Researcher: The target is the bacterial ribonuclease P protein component: MLPVKRRIPKQSLLVALKQNKVFSSELVTLRVHFRKFDPATPSSKTNLFSVIIPNKVLPRAVDRHLIKRRIYQIIEEELKNLKENQTNLIIKIKKNPLNLNFSELKKEIIKLFNQARLLK

The starting antibody Fv, with heavy (HC) and light (LC) chains each numbered sequentially, is: VH: QVQLLESGGKLVKPGGSLRLSCAASGFTFSDYDMIWIRQAPGKGLEWISYIDSDGDIIIYADSLMGRFTISRDNAKNSLYLQMNSLRTEDTAVYYCARLTPVTGKNGFEYLIISHWGQGTLVTVSS VL: DIVMTQSPLSLPVTPGEPASISCRSSQSLMNGLGINLLEWYLQKPGQSPQLLIYLASNRLSGVPDRFSGSGSGTDFTLKISRVEAEDAGVYYCMQLVSDSQTFGGGTKVEIK

Computed backbone of the complex, before any changes:
Amino acid sequence: MLPVKRRIPKQSLLVALKQNKVFSSELVTLRVHFRKFDPATPSSKTNLFSVIIPNKVLPRAVDRHLIKRRIYQIIEEELKNLKENQTNLIIKIKKNPLNLNFSELKKEIIKLFNQARLLK
Amino acid sequence: QVQLLESGGKLVKPGGSLRLSCAASGFTFSDYDMIWIRQAPGKGLEWISYIDSDGDIIIYADSLMGRFTISRDNAKNSLYLQMNSLRTEDTAVYYCARLTPVTGKNGFEYLIISHWGQGTLVTVSS
Amino acid sequence: DIVMTQSPLSLPVTPGEPASISCRSSQSLMNGLGINLLEWYLQKPGQSPQLLIYLASNRLSGVPDRFSGSGSGTDFTLKISRVEAEDAGVYYCMQLVSDSQTFGGGTKVEIK
Repeated sequence: MLPVKRRIPKQSLLVALKQNKVFSSELVTLRVHFRKFDPATPSSKTNLFSVIIPNKVLPRAVDRHLIKRRIYQIIEEELKNLKENQTNLIIKIKKNPLNLNFSELKKEIIKLFNQARLLK
Repeated sequence: QVQLLESGGKLVKPGGSLRLSCAASGFTFSDYDMIWIRQAPGKGLEWISYIDSDGDIIIYADSLMGRFTISRDNAKNSLYLQMNSLRTEDTAVYYCARLTPVTGKNGFEYLIISHWGQGTLVTVSS
Repeated sequence: DIVMTQSPLSLPVTPGEPASISCRSSQSLMNGLGINLLEWYLQKPGQSPQLLIYLASNRLSGVPDRFSGSGSGTDFTLKISRVEAEDAGVYYCMQLVSDSQTFGGGTKVEIK
């Protein structure tokens, strides 16, 4: 499970949503926001993540919690394979993913990371 | 033709409540993120709150969190701002505005404030 | 958090002459891609604001080419090559780097 310190703070979502690079599939949108460089805090070079599952995609809260947990687990497993380039990464689910198993969902997420050139 | 029309601004006493409405027309309202911005008399502009197209992401300016509530009704093409515990410093013209993406060739997307309503005046005075 | 300082506060201009408005920020407005996150707005008397320039130098479609934006980091300029009567109003810069997103105090352009 991805630690909270690796998640985008709520107050930072607006800046990230207003300016980013967009990568999409039928299932998922990945938005990549490059944060302001801050030479006073070098540890801010880590990537931060947010997962958004619209109510219209998964109306039941139990389903949203399940899929969100799976995606954060996928991200945690992939951290060692990702460049740390001071970005906010917003992952939004566009279609109901409940027919996908964990491996299939992971492949979809990694495909977008590859398109965004985030893999080492 | 994109149109945004605010309503509901009036004189209220400190501690009071007021609900602003913004009627949208001329575009598919449910496709666009929306924002409220205010301007105190003789002062500059201040953003207040943001809501995404589906109403799933809501963000407030730090100084206003807890007193104001943004919402939208996509079936009615309407944006709302519920204002509670009003203070004299909340006196302003309130604008609703549409955020519109502009896209670069390298996949860079940037949201501009592309269309503004004419504003509605809220006066908080005893 | 980020302070935006505009100068001058008031700018009387003769029609047909150039005008130049300065915006300075307390911190760099450049993001990790080297993009300057600054906008310029005009509010004409009795009207709502309108966007002129985004990303420091990009004119919004429909904005006359007499308007140009320039600058980088902490220092930005809006220029009007030949001021027209319709250009009167208050000009604002706005930063989009920090979560707070702040506007400058404004520059009132008056036609003489």

Modeller: Every structure here, and every verdict on whether binding rises, falls or holds, is computed rather than measured.

Researcher: The first mutant pairs HC D56->S with HC I58->T in CDR-H2. The aspartate rests against target P54, and the isoleucine grazes target K10. Do these swaps hurt predicted binding?

Modeller: No, they help, and this becomes the baseline. Both new residues keep those contacts, while nearby HC D52 gains a salt bridge to target K92. Removing one charge from an acidic loop may let another pair up better, but neither swap can be credited alone.

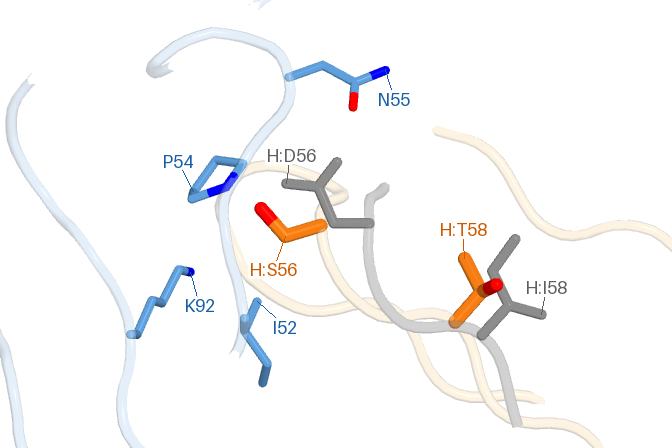
HC D56->S and HC I58->T, with old side chains gray, new ones orange, and target I52, P54, N55 and K92 blue. Throughout, dashed lines are the polar contacts of just the one model drawn; the text goes by what most predictions agree on, which may be fewer bonds.

Researcher: LC Q101, in CDR-L3, lies against target L14 and hydrogen-bonds to target K18. With LC Q101->L, is modelled binding tightened or loosened?

Modeller: Tightened, by the look of it, so the swap is carried forward. Leucine gives up the hydrogen bond but packs against both L14 and K18. A nonpolar side chain probably suits the surface formed by the target's leucine and the hydrocarbon stem of its lysine.

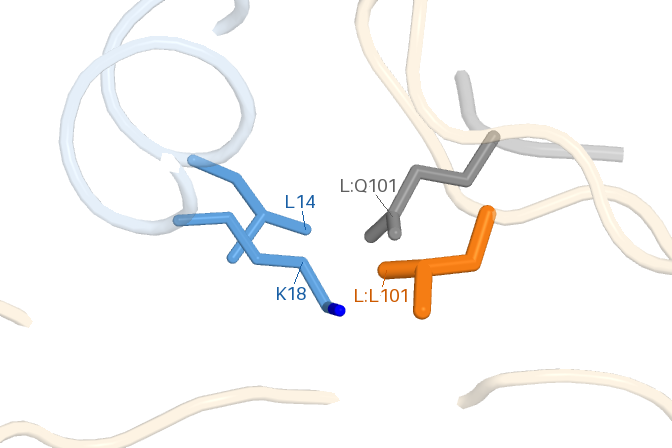
LC Q101->L with target L14 and K18.

Researcher: LC N31, in CDR-L1, hydrogen-bonds to target Q19. Pick the word for the LC N31->V mutant's predicted binding: stronger or weaker?

Modeller: Much weaker, so the baseline stands. Valine only brushes Q19. LC G32 also loses its backbone bond to target R35, LC L33 its packing against target F34, and LC D99 its hydrogen bond to target S12. The asparagine's amide may anchor the loop in a way that branched, nonpolar valine cannot.

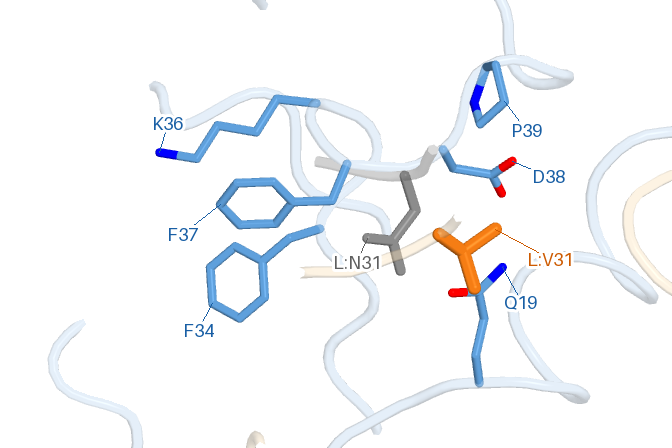
LC N31->V with target Q19, F34, K36, F37, D38 and P39.

Researcher: In CDR-H3, HC G107 lightly touches target K21 and V22, and HC Y110 leans on target Q19. Is computed binding worse or better with HC G107->D plus HC Y110->N?

Modeller: Worse, and both are dropped. The aspartate skims only K21, and the asparagine makes faint contact with target K18 and Q19, although HC F108 gains packing against target F34. Losing glycine's flexibility or tyrosine's packing could be responsible; this mutant cannot separate them.

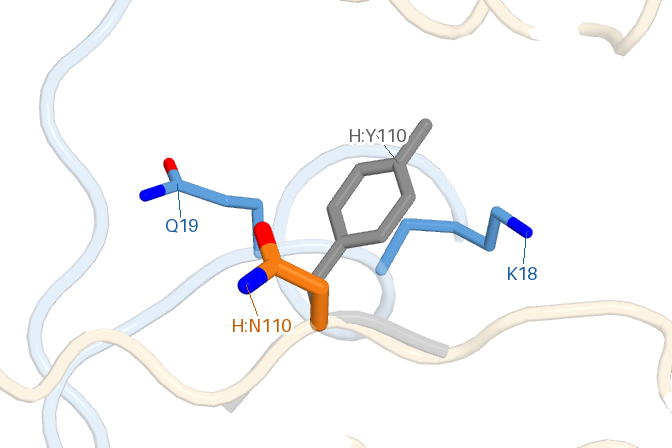
HC Y110->N with target K18 and Q19.

Researcher: LC M30, in CDR-L1, just reaches target K36. Should LC M30->Y be considered a predicted downgrade from the baseline?

Modeller: No, essentially a lateral move, and methionine stays. Tyrosine is equally marginal against K36, which may explain the tolerance. HC F108 picks up target F34, while the contacts of LC G32, V97 and D99 with target R35, K36 and S12, respectively, are reduced.

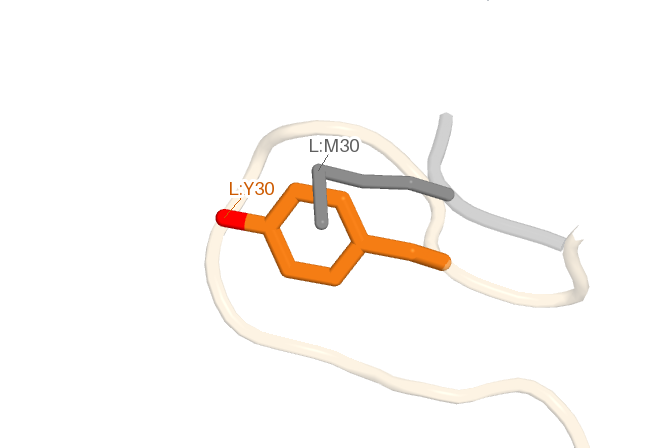
LC M30->Y, with no target residue near enough to draw.

Researcher: Back to HC Y110, which sits against target Q19. Is HC Y110->E expected to increase affinity?

Modeller: No, no change is expected, and tyrosine is kept. Glutamate packs against target K18 and Q19 and forms a salt bridge with K18. Among other shifts, HC D52 and HC D54 lose their bridges to target K92, so gains and losses may cancel. An aromatic ring does not seem essential here.

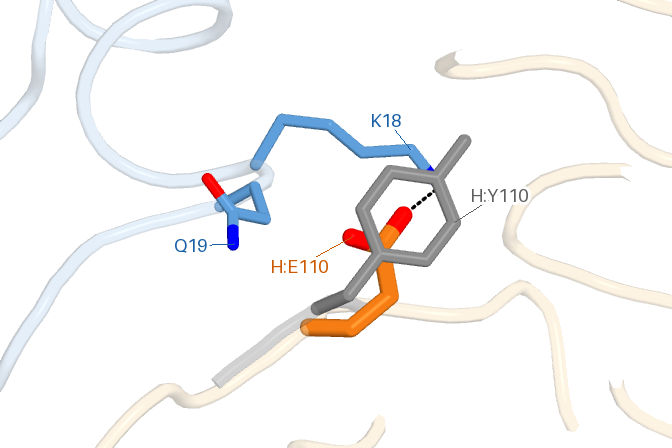
HC Y110->E with target K18 and Q19.

Researcher: HC N106, in CDR-H3, has only a glancing contact with target K21. Does HC N106->G hurt modelled binding?

Modeller: No, it is essentially unchanged, and so is the baseline. Glycine still grazes K21. The backbones of LC L96 and LC S98 gain hydrogen bonds to target K18, while LC G32 loses its bond to target R35. The asparagine side chain apparently contributes little.

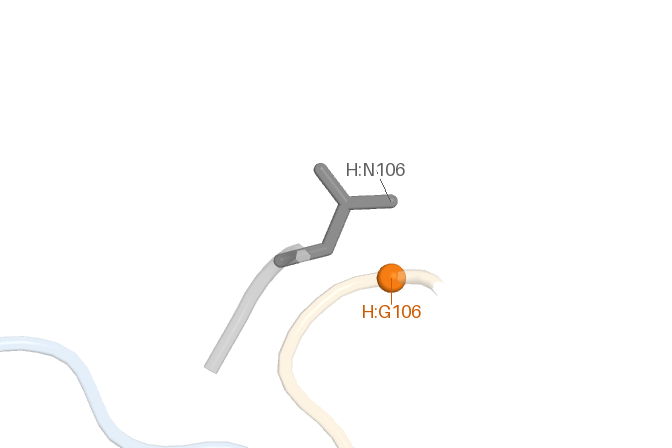
HC N106->G, with no target residue near enough to draw.

Researcher: HC I57, in CDR-H2, nestles against target L17 and I52. With HC I57->V, is predicted binding tightened or loosened?

Modeller: Seemingly neither, so isoleucine remains. Valine, one carbon smaller, keeps I52 but lets go of L17. The remaining hydrophobic contact appears sufficient.

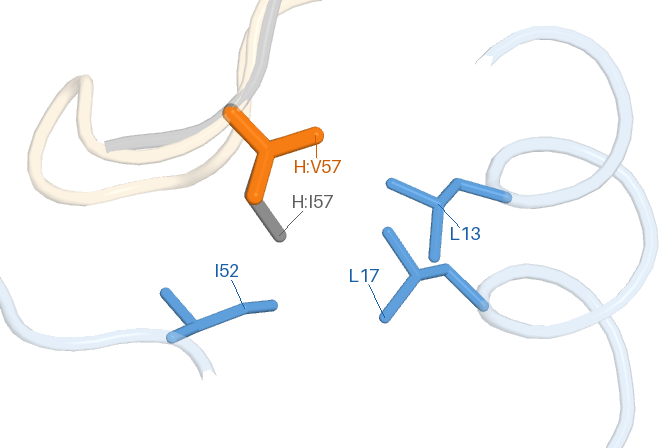
HC I57->V with target L13, L17 and I52.

Researcher: In the same loop, HC D52 and HC D54 both form salt bridges with target K92, and HC D54 also meets target P54. With HC D52->L and HC D54->I, is computed binding stronger or weaker?

Modeller: Weaker, and the aspartates stay. Isoleucine keeps the P54 contact, but leucine scarcely reaches target L17 and I52, and both bridges disappear. The likely cost is giving up charge pairing with little in return, though each swap's share is unknown.

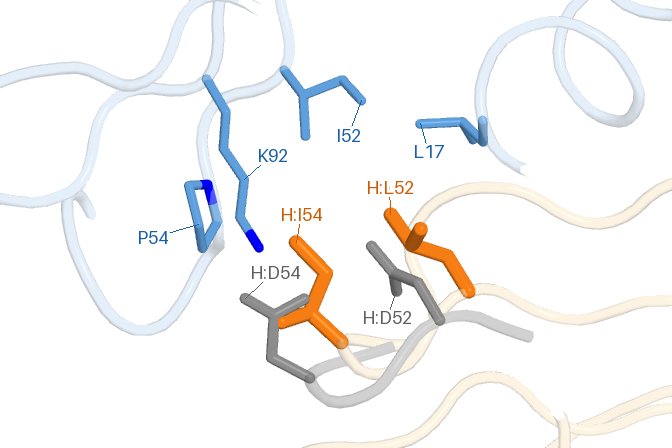
HC D52->L and HC D54->I with target L17, I52, P54 and K92.

Researcher: LC E39, in CDR-L1, makes a salt bridge with target K18. Is predicted binding worse or better with LC E39->W?

Modeller: Far worse, so the swap is discarded. Tryptophan finds no stable contact with the target. LC G32 and LC L33 shift from target R35 and F34 to target F37, and LC L37 leaves target Q19. The bulky ring probably disturbs the loop as well as depriving K18 of its countercharge.

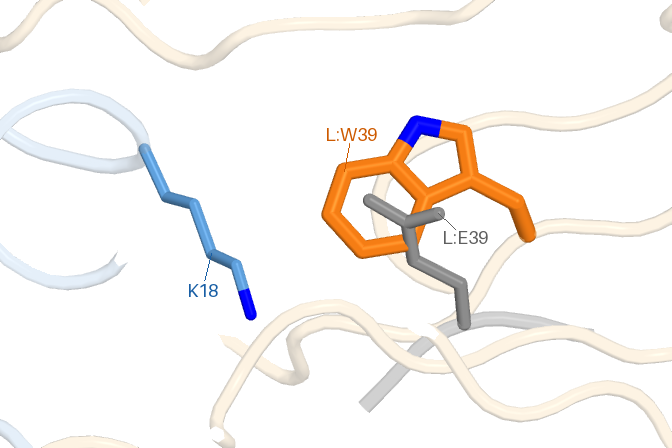
LC E39->W with target K18.

Researcher: HC F108, in CDR-H3, brushes target N20 and K21. Do the predictions make HC F108->D a downgrade from the baseline?

Modeller: Yes, a downgrade, and phenylalanine is retained. Aspartate makes the same light contacts. LC G32 and LC V97 lose contacts with target R35 and K36, but that also happens harmlessly with LC M30->Y, so the contacts do not explain this result.

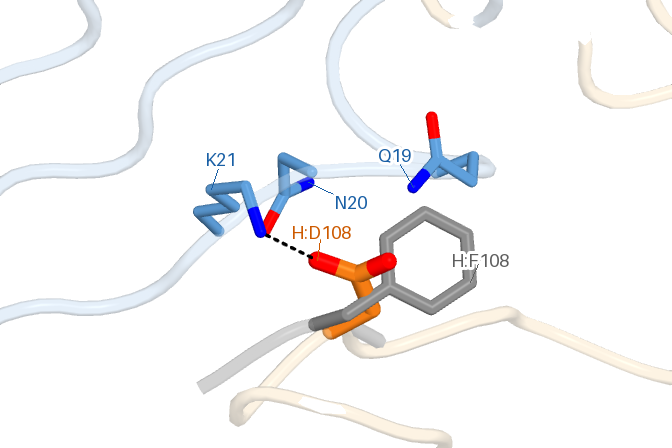
HC F108->D with target Q19, N20 and K21.

Researcher: The adopted LC L101 packs against target L14 and K18. Is LC L101->I expected to increase affinity?

Modeller: No, it is expected to stay about level, and leucine stays too. Isoleucine holds L14 but loses K18, while HC F108 gains target F34. Nonpolar contact with L14 may be what this position chiefly needs.

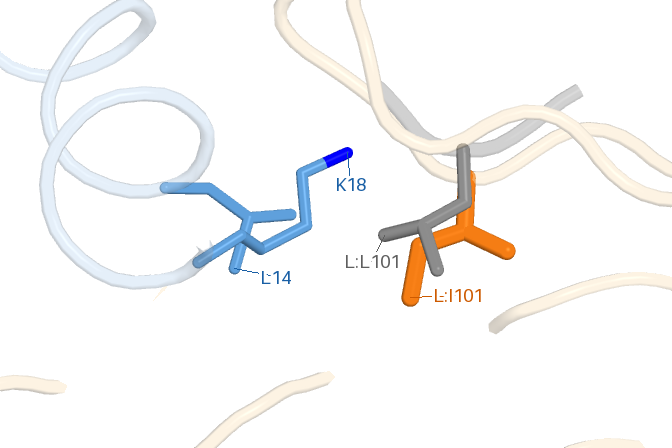
LC L101->I with target L14 and K18.

Researcher: LC L96, in CDR-L3, also lies against target K18. Does LC L96->A hurt predicted binding?

Modeller: No, it helps, giving a new baseline. Alanine still contacts K18, and HC Y110 now packs against that lysine as well. The smaller side chain plausibly gives K18 room to settle between the two chains.

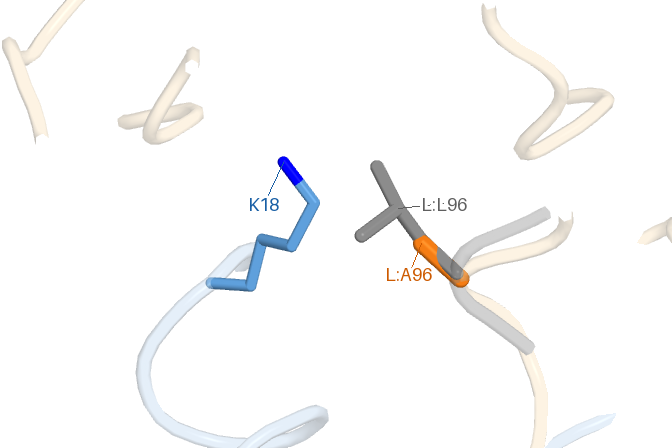
LC L96->A with target K18.

Researcher: On this baseline, HC I57 still contacts target L17 and I52. Does HC I57->V now tighten or loosen modelled binding?

Modeller: Seemingly neither, and it is not adopted. Valine again keeps only I52, which supports the idea that reaching L17 from here is dispensable.

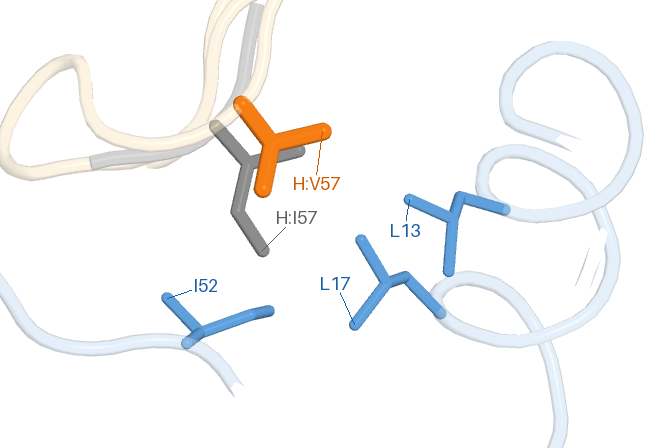
HC I57->V with target L13, L17 and I52.

Researcher: HC L111, in CDR-H3, packs against target K18 and hydrogen-bonds to it through its own backbone. Is the HC L111->R mutant's predicted binding stronger or weaker?

Modeller: Neither; about equal, so leucine remains. Arginine preserves those contacts and adds a hydrogen bond to the backbone of target L17, but brings its positive charge near target R31. Repulsion may offset the extra bond.

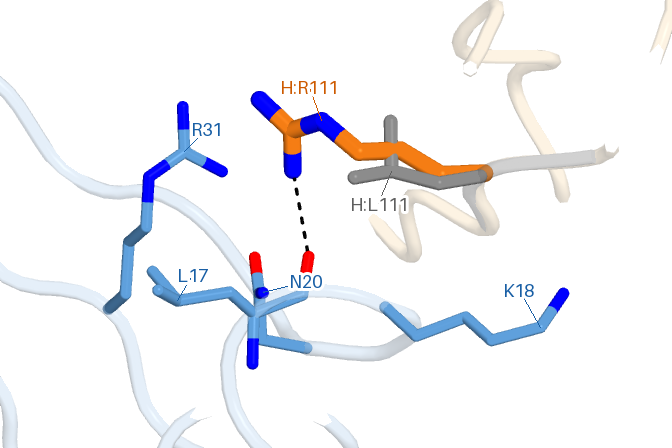
HC L111->R with target L17, K18, N20 and R31.

Researcher: Which design comes out best overall?

Modeller: The one carrying HC D56->S, HC I58->T, LC Q101->L and LC L96->A. It is predicted to bind far better than the start, with a confidently modelled interface: VH: QVQLLESGGKLVKPGGSLRLSCAASGFTFSDYDMIWIRQAPGKGLEWISYIDSDGSITIYADSLMGRFTISRDNAKNSLYLQMNSLRTEDTAVYYCARLTPVTGKNGFEYLIISHWGQGTLVTVSS VL: DIVMTQSPLSLPVTPGEPASISCRSSQSLMNGLGINLLEWYLQKPGQSPQLLIYLASNRLSGVPDRFSGSGSGTDFTLKISRVEAEDAGVYYCMQAVSDSLTFGGGTKVEIK

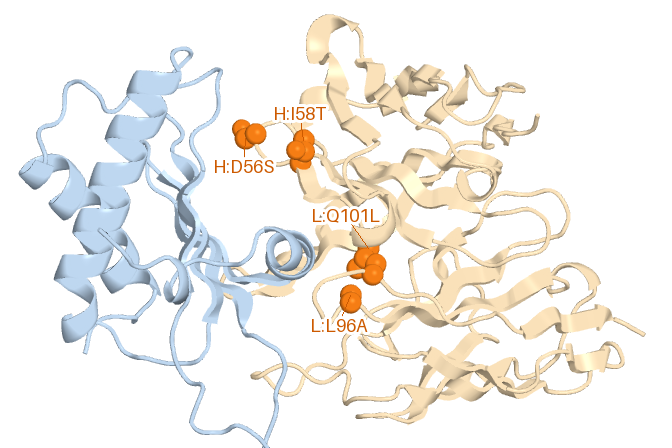
The whole final complex, with the target pale blue, the binder pale orange and side chains that differ from the start as orange spheres.

Researcher: What does this target want from a binder?

Modeller: The predictions favor a site built around target K18, with an acid at LC 39, a small side chain at LC 96, an aliphatic one at LC 101 that covers target L14, and backbone hydrogen bonds from HC 111. They also favor asparagine at LC 31 for target Q19, and acids at HC 52 and 54 for target K92, alongside the serine and threonine pair at HC 56 and 58. HC W47, Y50 and I59 cover the target's hydrophobic helix face at L13, L14 and L17, though no swap tests them.

LC 30 and HC 57, 106, 110 and 111 tolerate the single swaps tried. The predictions argue most strongly against valine at LC 31 and tryptophan at LC 39. They also disfavor making both CDR-H2 acids hydrophobic, putting aspartate at HC 108, and combining aspartate at HC 107 with asparagine at HC 110. Even on this lysine-rich target, an acid seems useful only where it can reach a positive partner.